Reshaping a minibinder against a HEPN domain-containing protein

The surface this binder covers, on a bacterial HEPN domain-containing protein, is built mostly from helices. Leucines, phenylalanines and tryptophans supply greasy patches, a short glycine-proline loop joins two of the helices, and acidic residues, histidines and a lysine offer polar partners.

The target's sequence: MEDGFLQDIEALAERDGRFSGAAYLFVYDALQHTVEKLGKVSMPREQRHVSGRDLLYGISEHALDQFGPLTRTVFDHWGIRATRDFGEIVFNLVNDNLMTTTEDDRIEDFIDVFNFDEELDWKRRCSEFRRSTTPTPK

The starting design, a three-helix minibinder of 64 residues: NREKLLEYLLMKTLKDMKKRFKKGKKEKKVSEEDLEAMKEFAESKSGRRAKILNEMADLYKEYA

Predicted structure:
């Protein structure tokens, strides 16, 4: 990660004023995670786009992997309260030429995609993982 | 390097948490059960990320 890129991110975050620069960097990193998860890393760069929905669920998975039960707390400190906020970050990054668009997405594609209380519940995520790894008789 | 990026994100977030707690900002209370989950998660990680995550959990134990 170049120092100039980090400076540009911090300047954007400060100019916009809504979200921590850390949130911008996280979204940037989460895009890479999402591309990897969808098996698109071997594609030419111009073909590695993902939908806003795919990015949002990739953000959820990546955040829970990295922050676990702290995920909601971390997002709160970043100023992130709903899925639309991630959309605002994406469009700001694209407008400043710091990220290529994930697709021809609209901000509406980011509105109310999932509920944070439900999607980012660490205890629920752990319970679901445990069931998926335990054989279940029919 | 993505590991360095994640460490930077977490450290930046930790600094923000310290500033809010020093200013006496209202924070959501964290149950003992949730605090234990935070500590367990932090211990499941290694290196600098584990240290930063543990420090975040300790802040919530001390001030929330």
């Amino acid at each position: 990660m170049e120092d100039g890129f980090l400076q540009d991110i911090e300047a954007l975050a400060e100019r916009d004023g809504r979200f921590s620069g850390a949130a911008y960097l996280f979204v940037y990193d989460a895009l890479q995670h999402t591309v990897e998860k969808l098996g698109k890393v071997s594609m030419p760069r111009e073909q590695r786009h993902v939908s806003g929905r795919d990015l949002l669920y990739g953000i959820s998975e990546h955040a829970l992997d990295q922050f676990g039960p702290l995920t909601r707390t971390v997002f709160d400190h970043w100023g992130i309260r709903a899925t639309r906020d991630f959309g605002e970050i994406v469009f700001n990054l694209v407008n400043d030429n710091l990220m290529t668009t994930t697709e021809d997405d609209r901000i509406e594609d980011f509105i109310d995609v999932f509920n944070f209380d439900e999607e980012l519940d660490w205890k629920r995520r752990c319970s679901e993982f445990r069931r998926s790894t335990t054989p279940t008789p029919k | 390097n993505r590991e360095k990026l994640l460490e930077y994100l977490l450290m930046k977030t930790l600094k923000d948490m310290k500033k809010r707690f020093k200013k006496g900002k209202k924070e959501k209370k964290v149950s003992e059960e949730d605090l234990e989950a935070m500590k367990e998660f932090a211990e499941s990680k290694s290196g600098r990320r584990a240290k930063i995550l543990n420090e975040m959990a300790d802040l919530y134990k001390e001030y929330a």

The binder's first helix runs from target Asp29 past Leu25 and Phe26 to His77. Its second covers the loop at target Pro69, and its third lies by target Leu70. At each step, a script makes changes to the best design so far, which we call the working design. All structures and binding outcomes here are computed predictions, not measurements.

If the Leu5→Glu variant were built, would it beat the starting design at binding the target?

Prediction: Probably not; it would fall short. In the first helix, Leu5 rests against target Met1, Leu25 and Asp29. Glutamate gives up that packing and sets a negative charge beside the aspartate, and both effects plausibly hurt.

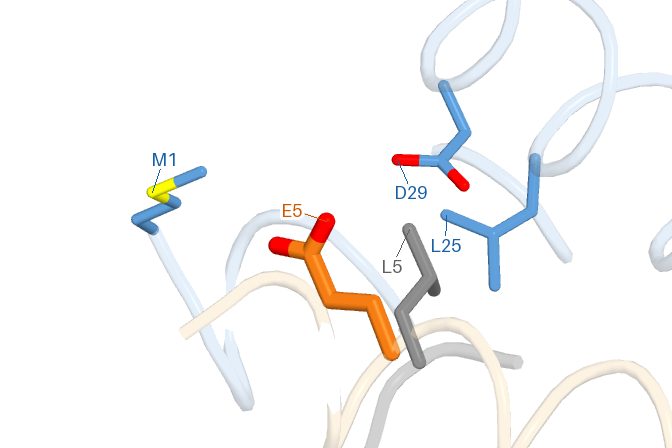
Leu5→Glu, with the old side chain in gray, the new one in orange and target Met1, Leu25 and Asp29 in blue. Throughout, dashed lines are the polar contacts of just the one model drawn; only those that persist from model to model count as bonds in the text.

Do Glu27→Lys, Glu33→Arg, Lys45→Glu and Leu53→Gly together improve binding?

Prediction: No, they make it far worse. Beforehand, the binder's Glu27 sits near target Asp76, Glu33 pairs with target Lys123, Lys45 hydrogen-bonds to the backbone of target Asp65, and Leu53 leans on target Leu70. The variant cannot be placed reliably, so its contacts are unknown. Arginine may repel the target's lysine, and glycine may loosen the third helix, but neither is tested alone.

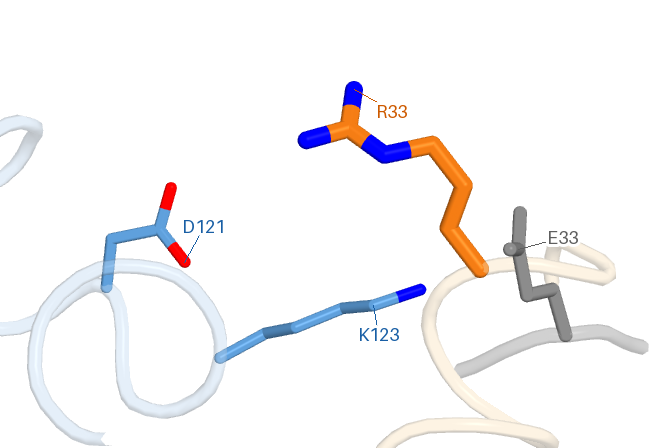
Glu33→Arg beside target Asp121 and Lys123.

Suppose I'm deciding whether to order Asn54→Leu. Does it bind better or worse than the working design?

Prediction: Neither, it's about the same. Neither side chain at this third-helix position keeps up contact with the target. Some contacts shift elsewhere, to no clear net effect, and the starting design stays.

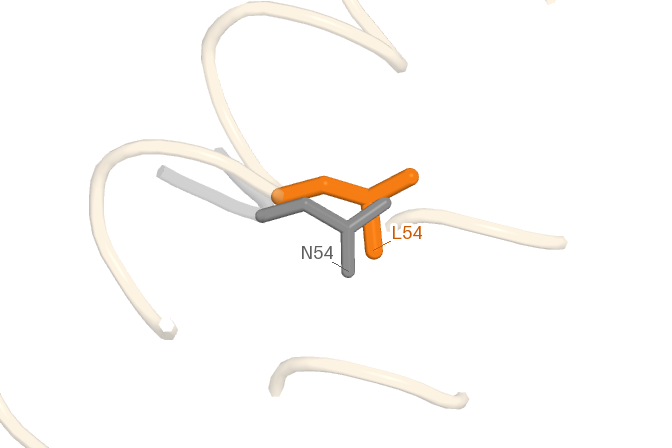
Asn54→Leu, with no target residue close enough to draw.

Would a variant with Arg2→Tyr, Leu6→Phe, Met17→Tyr and Arg49→Tyr beat the working design?

Prediction: Probably not; it would do worse. The new Phe6 reaches beyond target Gln66 to Phe26, His62 and Phe67, while the tyrosines at 17 and 49 stay with target His77 and Gln66, respectively. Tyr2 meets target His62 but cannot replace arginine's salt bridges to target Asp29 and Glu36. That loss is a likely cost, though the changes cannot be separated.

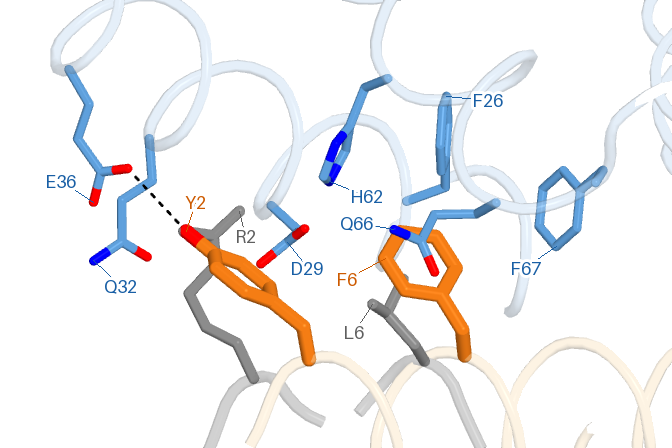
Leu6→Phe and Arg2→Tyr among target Phe26, Asp29, Glu36, His62, Gln66 and Phe67.

Does Leu6→Met improve binding to the target?

Prediction: Yes. The binder's Leu6 touches only target Gln66, whereas methionine also reaches target Phe26, His62 and Phe67. Its longer, flexible chain probably fills this aromatic patch better. Phenylalanine reaches the same residues in the previous step, where other changes may mask any benefit. Met6 joins the working design.

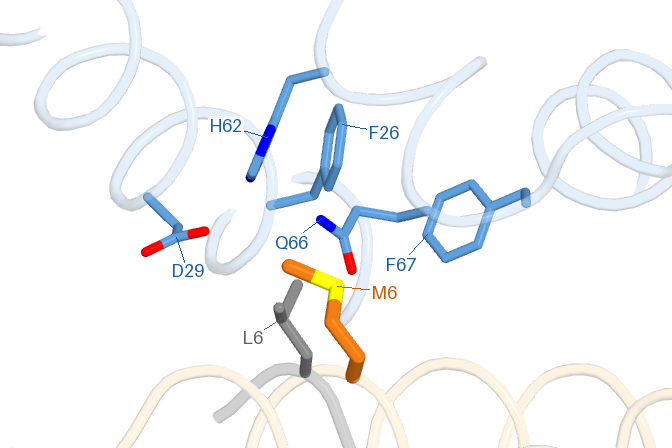
Leu6→Met with target Phe26, His62, Gln66 and Phe67.

If I order Ala37→Glu, should I expect better or worse binding?

Prediction: Worse; binding drops. In the second helix, Ala37 sits on target Pro69. Glutamate keeps that contact and adds packing against target Lys123, while the binder's Arg2 leaves target His62. These contacts do not clearly explain the drop.

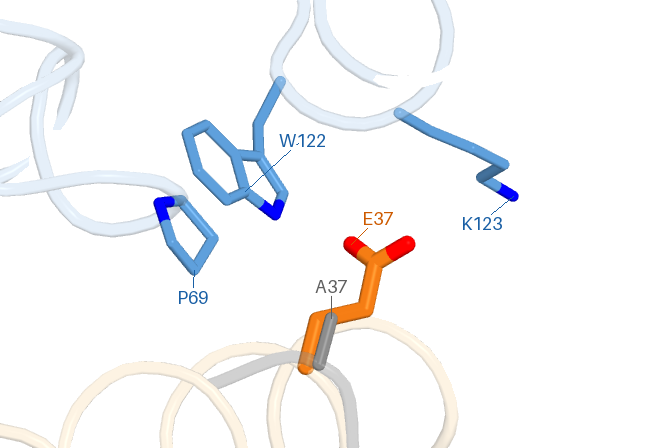
Ala37→Glu near target Pro69, Trp122 and Lys123.

Assuming Asp16→Ser were built, would it outdo the working design?

Prediction: Most likely, yes. Both side chains hydrogen-bond to target His77 and lie against it, so the contacts leave the gain unexplained. Perhaps this first-helix site suits a small polar group best when it carries no charge. Ser16 is carried forward.

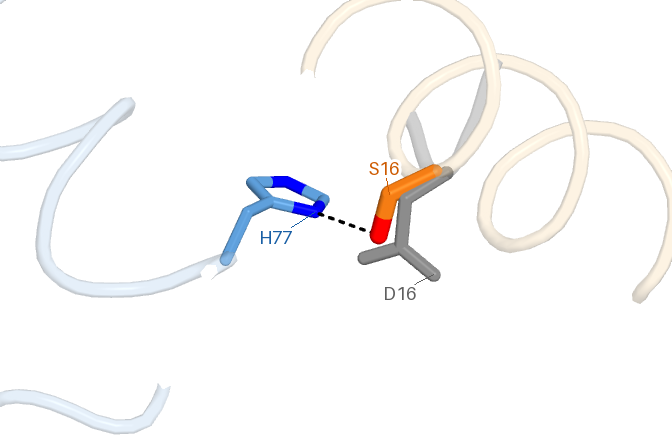
Asp16→Ser next to target His77.

Does Leu9→Ile strengthen binding?

Prediction: No, it weakens it. The binder's Leu9 nestles among target Ala22, Leu25, Phe26 and Trp78. Isoleucine loses the alanine, and the neighboring binder Tyr8 loses its hydrogen bond to target Glu10. Leucine and isoleucine are the same size, so branching closer to the backbone is the likely trouble.

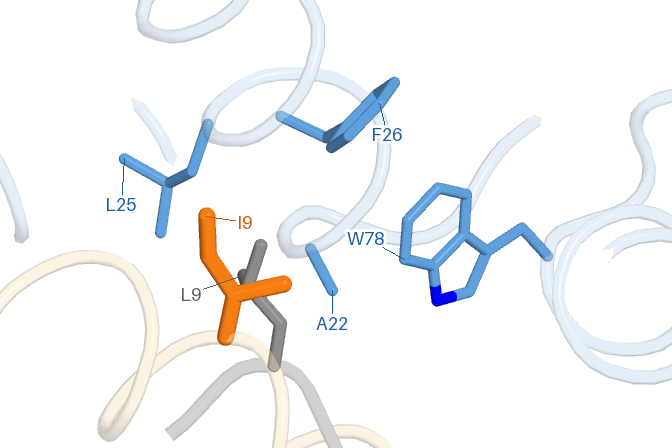
Leu9→Ile among target Ala22, Leu25, Phe26 and Trp78.

I'm weighing an order for Arg49→Gln. Is it a better or worse binder than the working design?

Prediction: Neither, it's about level. Arg49, in the third helix, hydrogen-bonds to target Gln66, which the shorter glutamine only grazes. That bond seems to count for little, and the working design is unchanged.

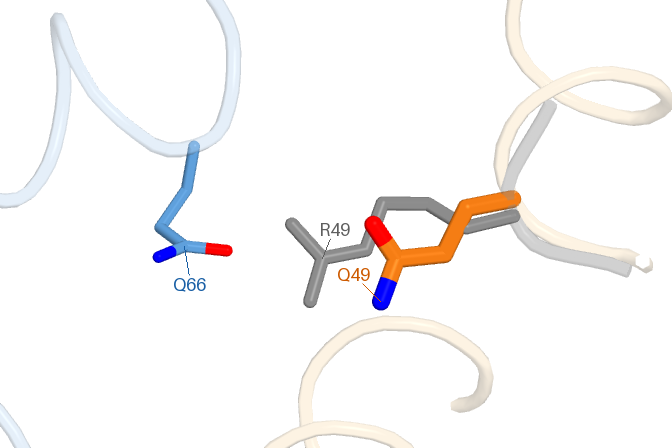
Arg49→Gln beside target Gln66.

Would Glu3→Leu, Arg20→Lys, Ser44→Thr and Tyr60→Phe, built together, beat the working design?

Prediction: Probably not; they would fall far short. Lys20 still touches target His77 but lacks arginine's hydrogen bond to it and salt bridge to target Asp76. Phe60, with no hydroxyl, loses the hydrogen bond to target Thr73 and also leaves target Leu70. Binder position 3 stays off the interface, and Thr44 picks up target Pro137. The lost polar links are plausible causes, though no single change can be blamed.

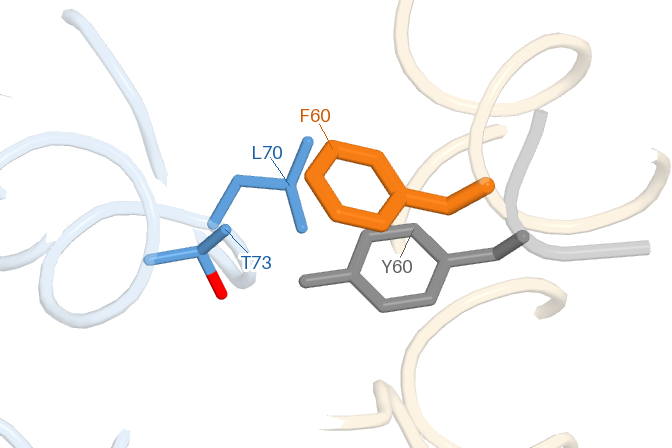
Tyr60→Phe with target Leu70 and Thr73.

Does Leu5→Glu improve binding now that Met6 and Ser16 are in place?

Prediction: No, it makes binding worse again. Glutamate keeps leucine's contact with target Leu25 this time, but loses target Met1 and still sits near the negative charge of target Asp29. The binder's Arg2 also loses its salt bridge to that aspartate. An acid appears poorly matched to this spot.

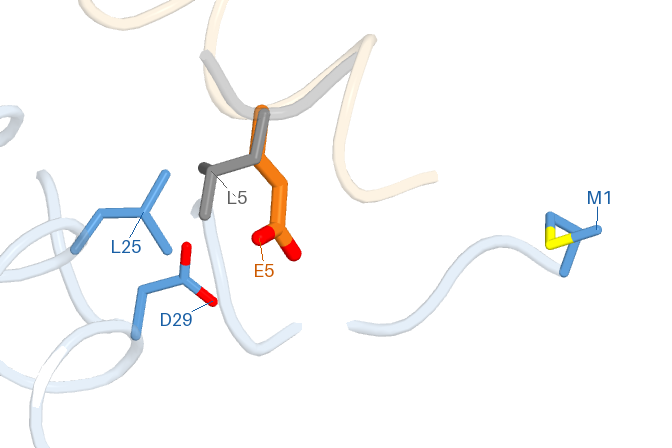
Leu5→Glu beside target Met1, Leu25 and Asp29.

Before I order Tyr8→Gln, does it bind better or worse than the working design?

Prediction: Much worse; binding drops sharply. The binder's Tyr8 does double duty, lying against target Leu6 and Leu25 while hydrogen-bonding to target Glu10. Glutamine holds none of these contacts, probably because it lacks the ring's reach and broad nonpolar face.

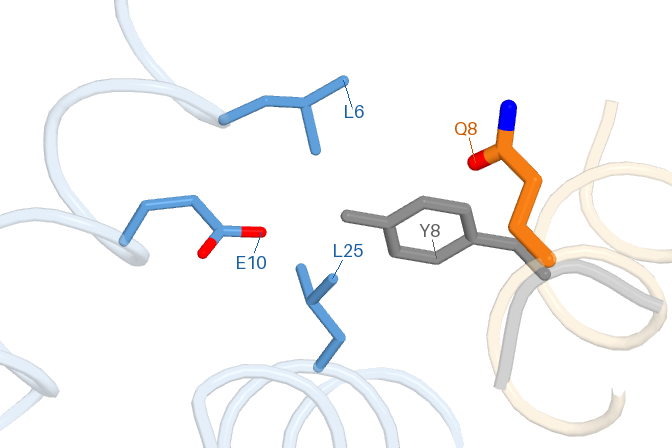
Tyr8→Gln with target Leu6, Glu10 and Leu25.

If Ala37→Glu were built into the design that now carries Ser16, would it come out ahead?

Prediction: Probably not; they'd be even. Glutamate keeps alanine's contact with target Pro69 and extends to target Trp122 and Lys123. Touching more of the target brings no evident reward, so alanine stays.

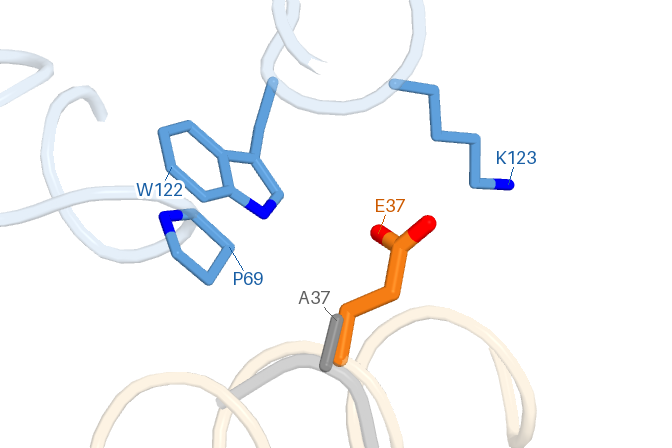
Ala37→Glu with target Pro69, Trp122 and Lys123.

Does Tyr60→Ser help binding?

Prediction: No, it's roughly neutral. Serine gives up tyrosine's packing and hydrogen bond at target Thr73 and only brushes target Leu70. This third-helix ring looks dispensable, which hints that the large drop with Tyr60→Phe owes more to its companions, perhaps Arg20→Lys.

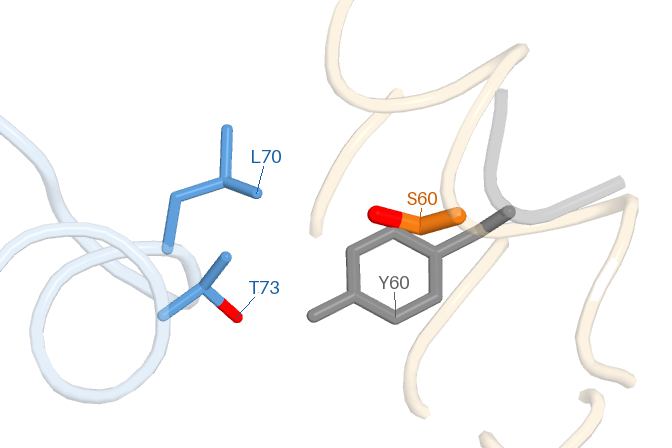
Tyr60→Ser near target Leu70 and Thr73.

Say I order Glu27→Tyr. Does binding get better or worse?

Prediction: Neither, it stays about the same. Tyrosine removes a negative charge from the binder's loop near target Asp76 and preserves the hydrogen bond and packing with target His77. Any repulsion there is presumably mild, and Glu27 remains.

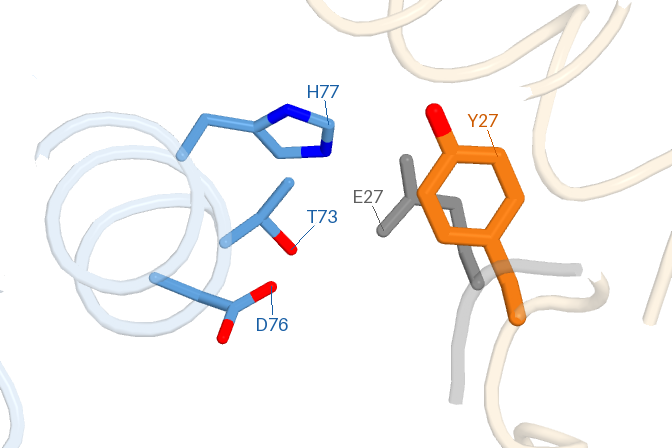
Glu27→Tyr beside target Thr73, Asp76 and His77.

Assuming Ser16→Leu were made, would it beat the working design?

Prediction: Probably not; it would trail by a wide margin. Leucine cannot make serine's side-chain hydrogen bond and scarcely meets target His77. Along the same helix, Met6 loses target Phe26 and His62, and Leu9 loses target Trp78. The bulkier group may shift the helix out of its seat.

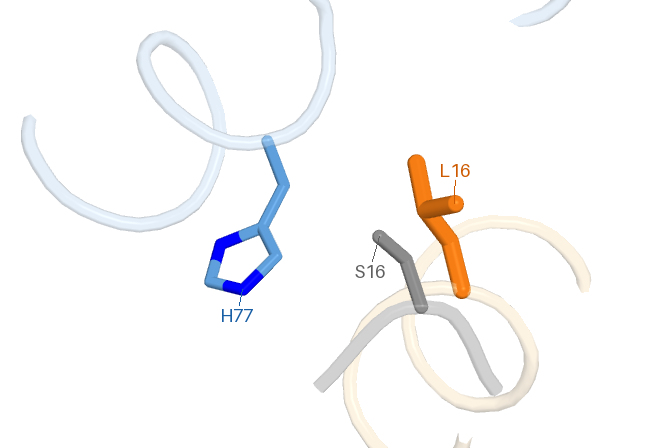
Ser16→Leu next to target His77.

Do Val30→Pro, Ala37→Glu, Arg49→Gln and Ala57→Val together improve binding?

Prediction: Yes. Glu37 stays on target Pro69 and now forms a salt bridge with target Lys123, while Gln49 lets go of target Gln66. Binder positions 30, in a loop, and 57, in the third helix, have no lasting target contact before or after. Neither Glu37 nor Gln49 helps alone, so proline and valine may adjust the binder's own fold, but the credit belongs to the set. All four enter the working design.

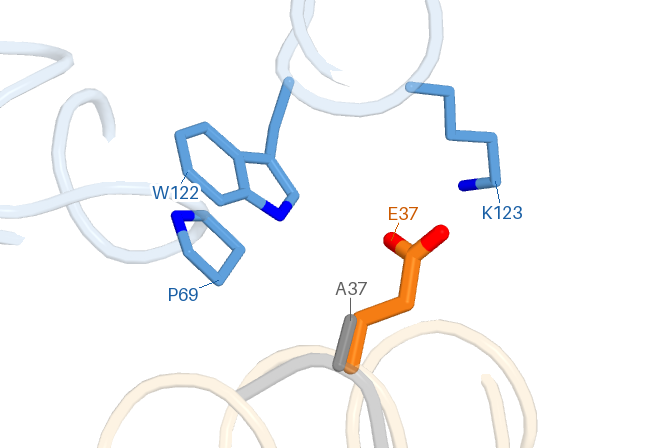
Ala37→Glu alongside target Pro69, Trp122 and Lys123.

I'm considering an order with Met17→Tyr, Glu33→Ser, Phe41→Ile and Met56→Trp. Does it bind better or worse?

Prediction: Far worse; binding falls steeply. The binder's Phe41 spans target Gln66, Phe67, Gly68, Pro69 and Trp122, and isoleucine retains only the tryptophan. Tyr17 loses target Thr73, and Ser33 nearly leaves target Lys123, although Trp56 gains packing with target Phe67 and Val74. Losing the flat ring over the target's loop is the leading suspect, but it is not tested alone.

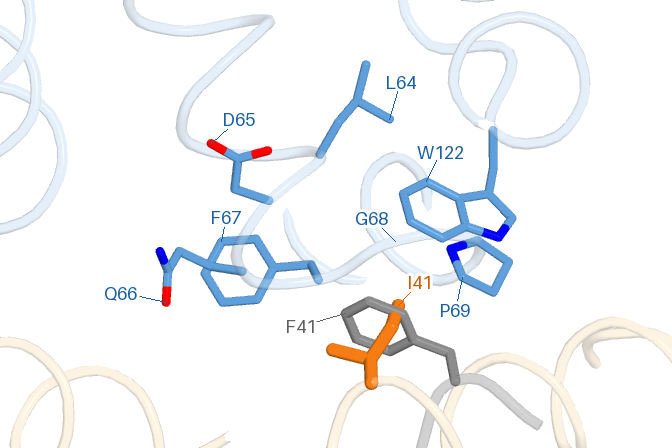
Phe41→Ile with target Gln66, Phe67, Gly68, Pro69 and Trp122.

The best design overall carries Leu6→Met, Asp16→Ser, Val30→Pro, Ala37→Glu, Arg49→Gln and Ala57→Val. It is predicted to bind far better than the start, with a confidently modelled interface.

Its sequence: NREKLMEYLLMKTLKSMKKRFKKGKKEKKPSEEDLEEMKEFAESKSGRQAKILNEMVDLYKEYA

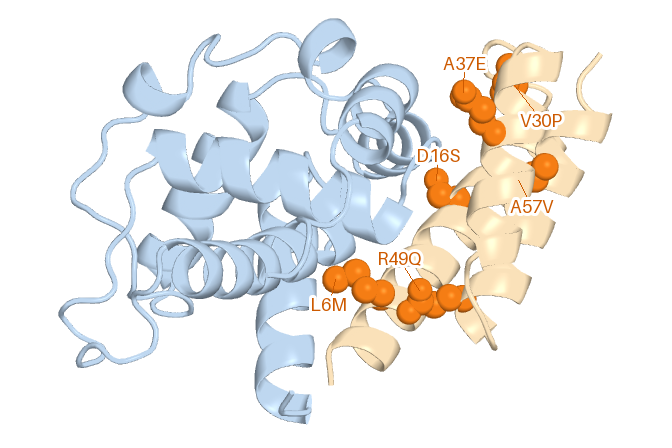
The final complex, with the target pale blue, the binder pale orange and side chains that differ from the start as orange spheres.

So what does this target want? Along the binder's first helix, the predictions favor nonpolar side chains of particular shapes: leucines at 5 and 9 around target Leu25, methionine at 6 reaching target Phe26 and Phe67, and tyrosine at 8 combining packing with a hydrogen bond to target Glu10. At 16 they favor small, polar serine against target His77. Each preference rests on a change tested alone.

With less certainty, since the evidence comes from grouped changes, they favor phenylalanine at binder position 41 over the target's loop and arginines at 2 and 20 facing its acidic residues. Glutamate at 37 is favored only in company with Pro30, Gln49 and Val57. Binder positions 27, 49, 54 and 60 tolerate the single changes tried.

The predictions argue against an acid at binder position 5 beside target Asp29, branching near the backbone at 9, a bulky nonpolar group at 16, and giving up the aromatic ring at 8 or, probably, at 41.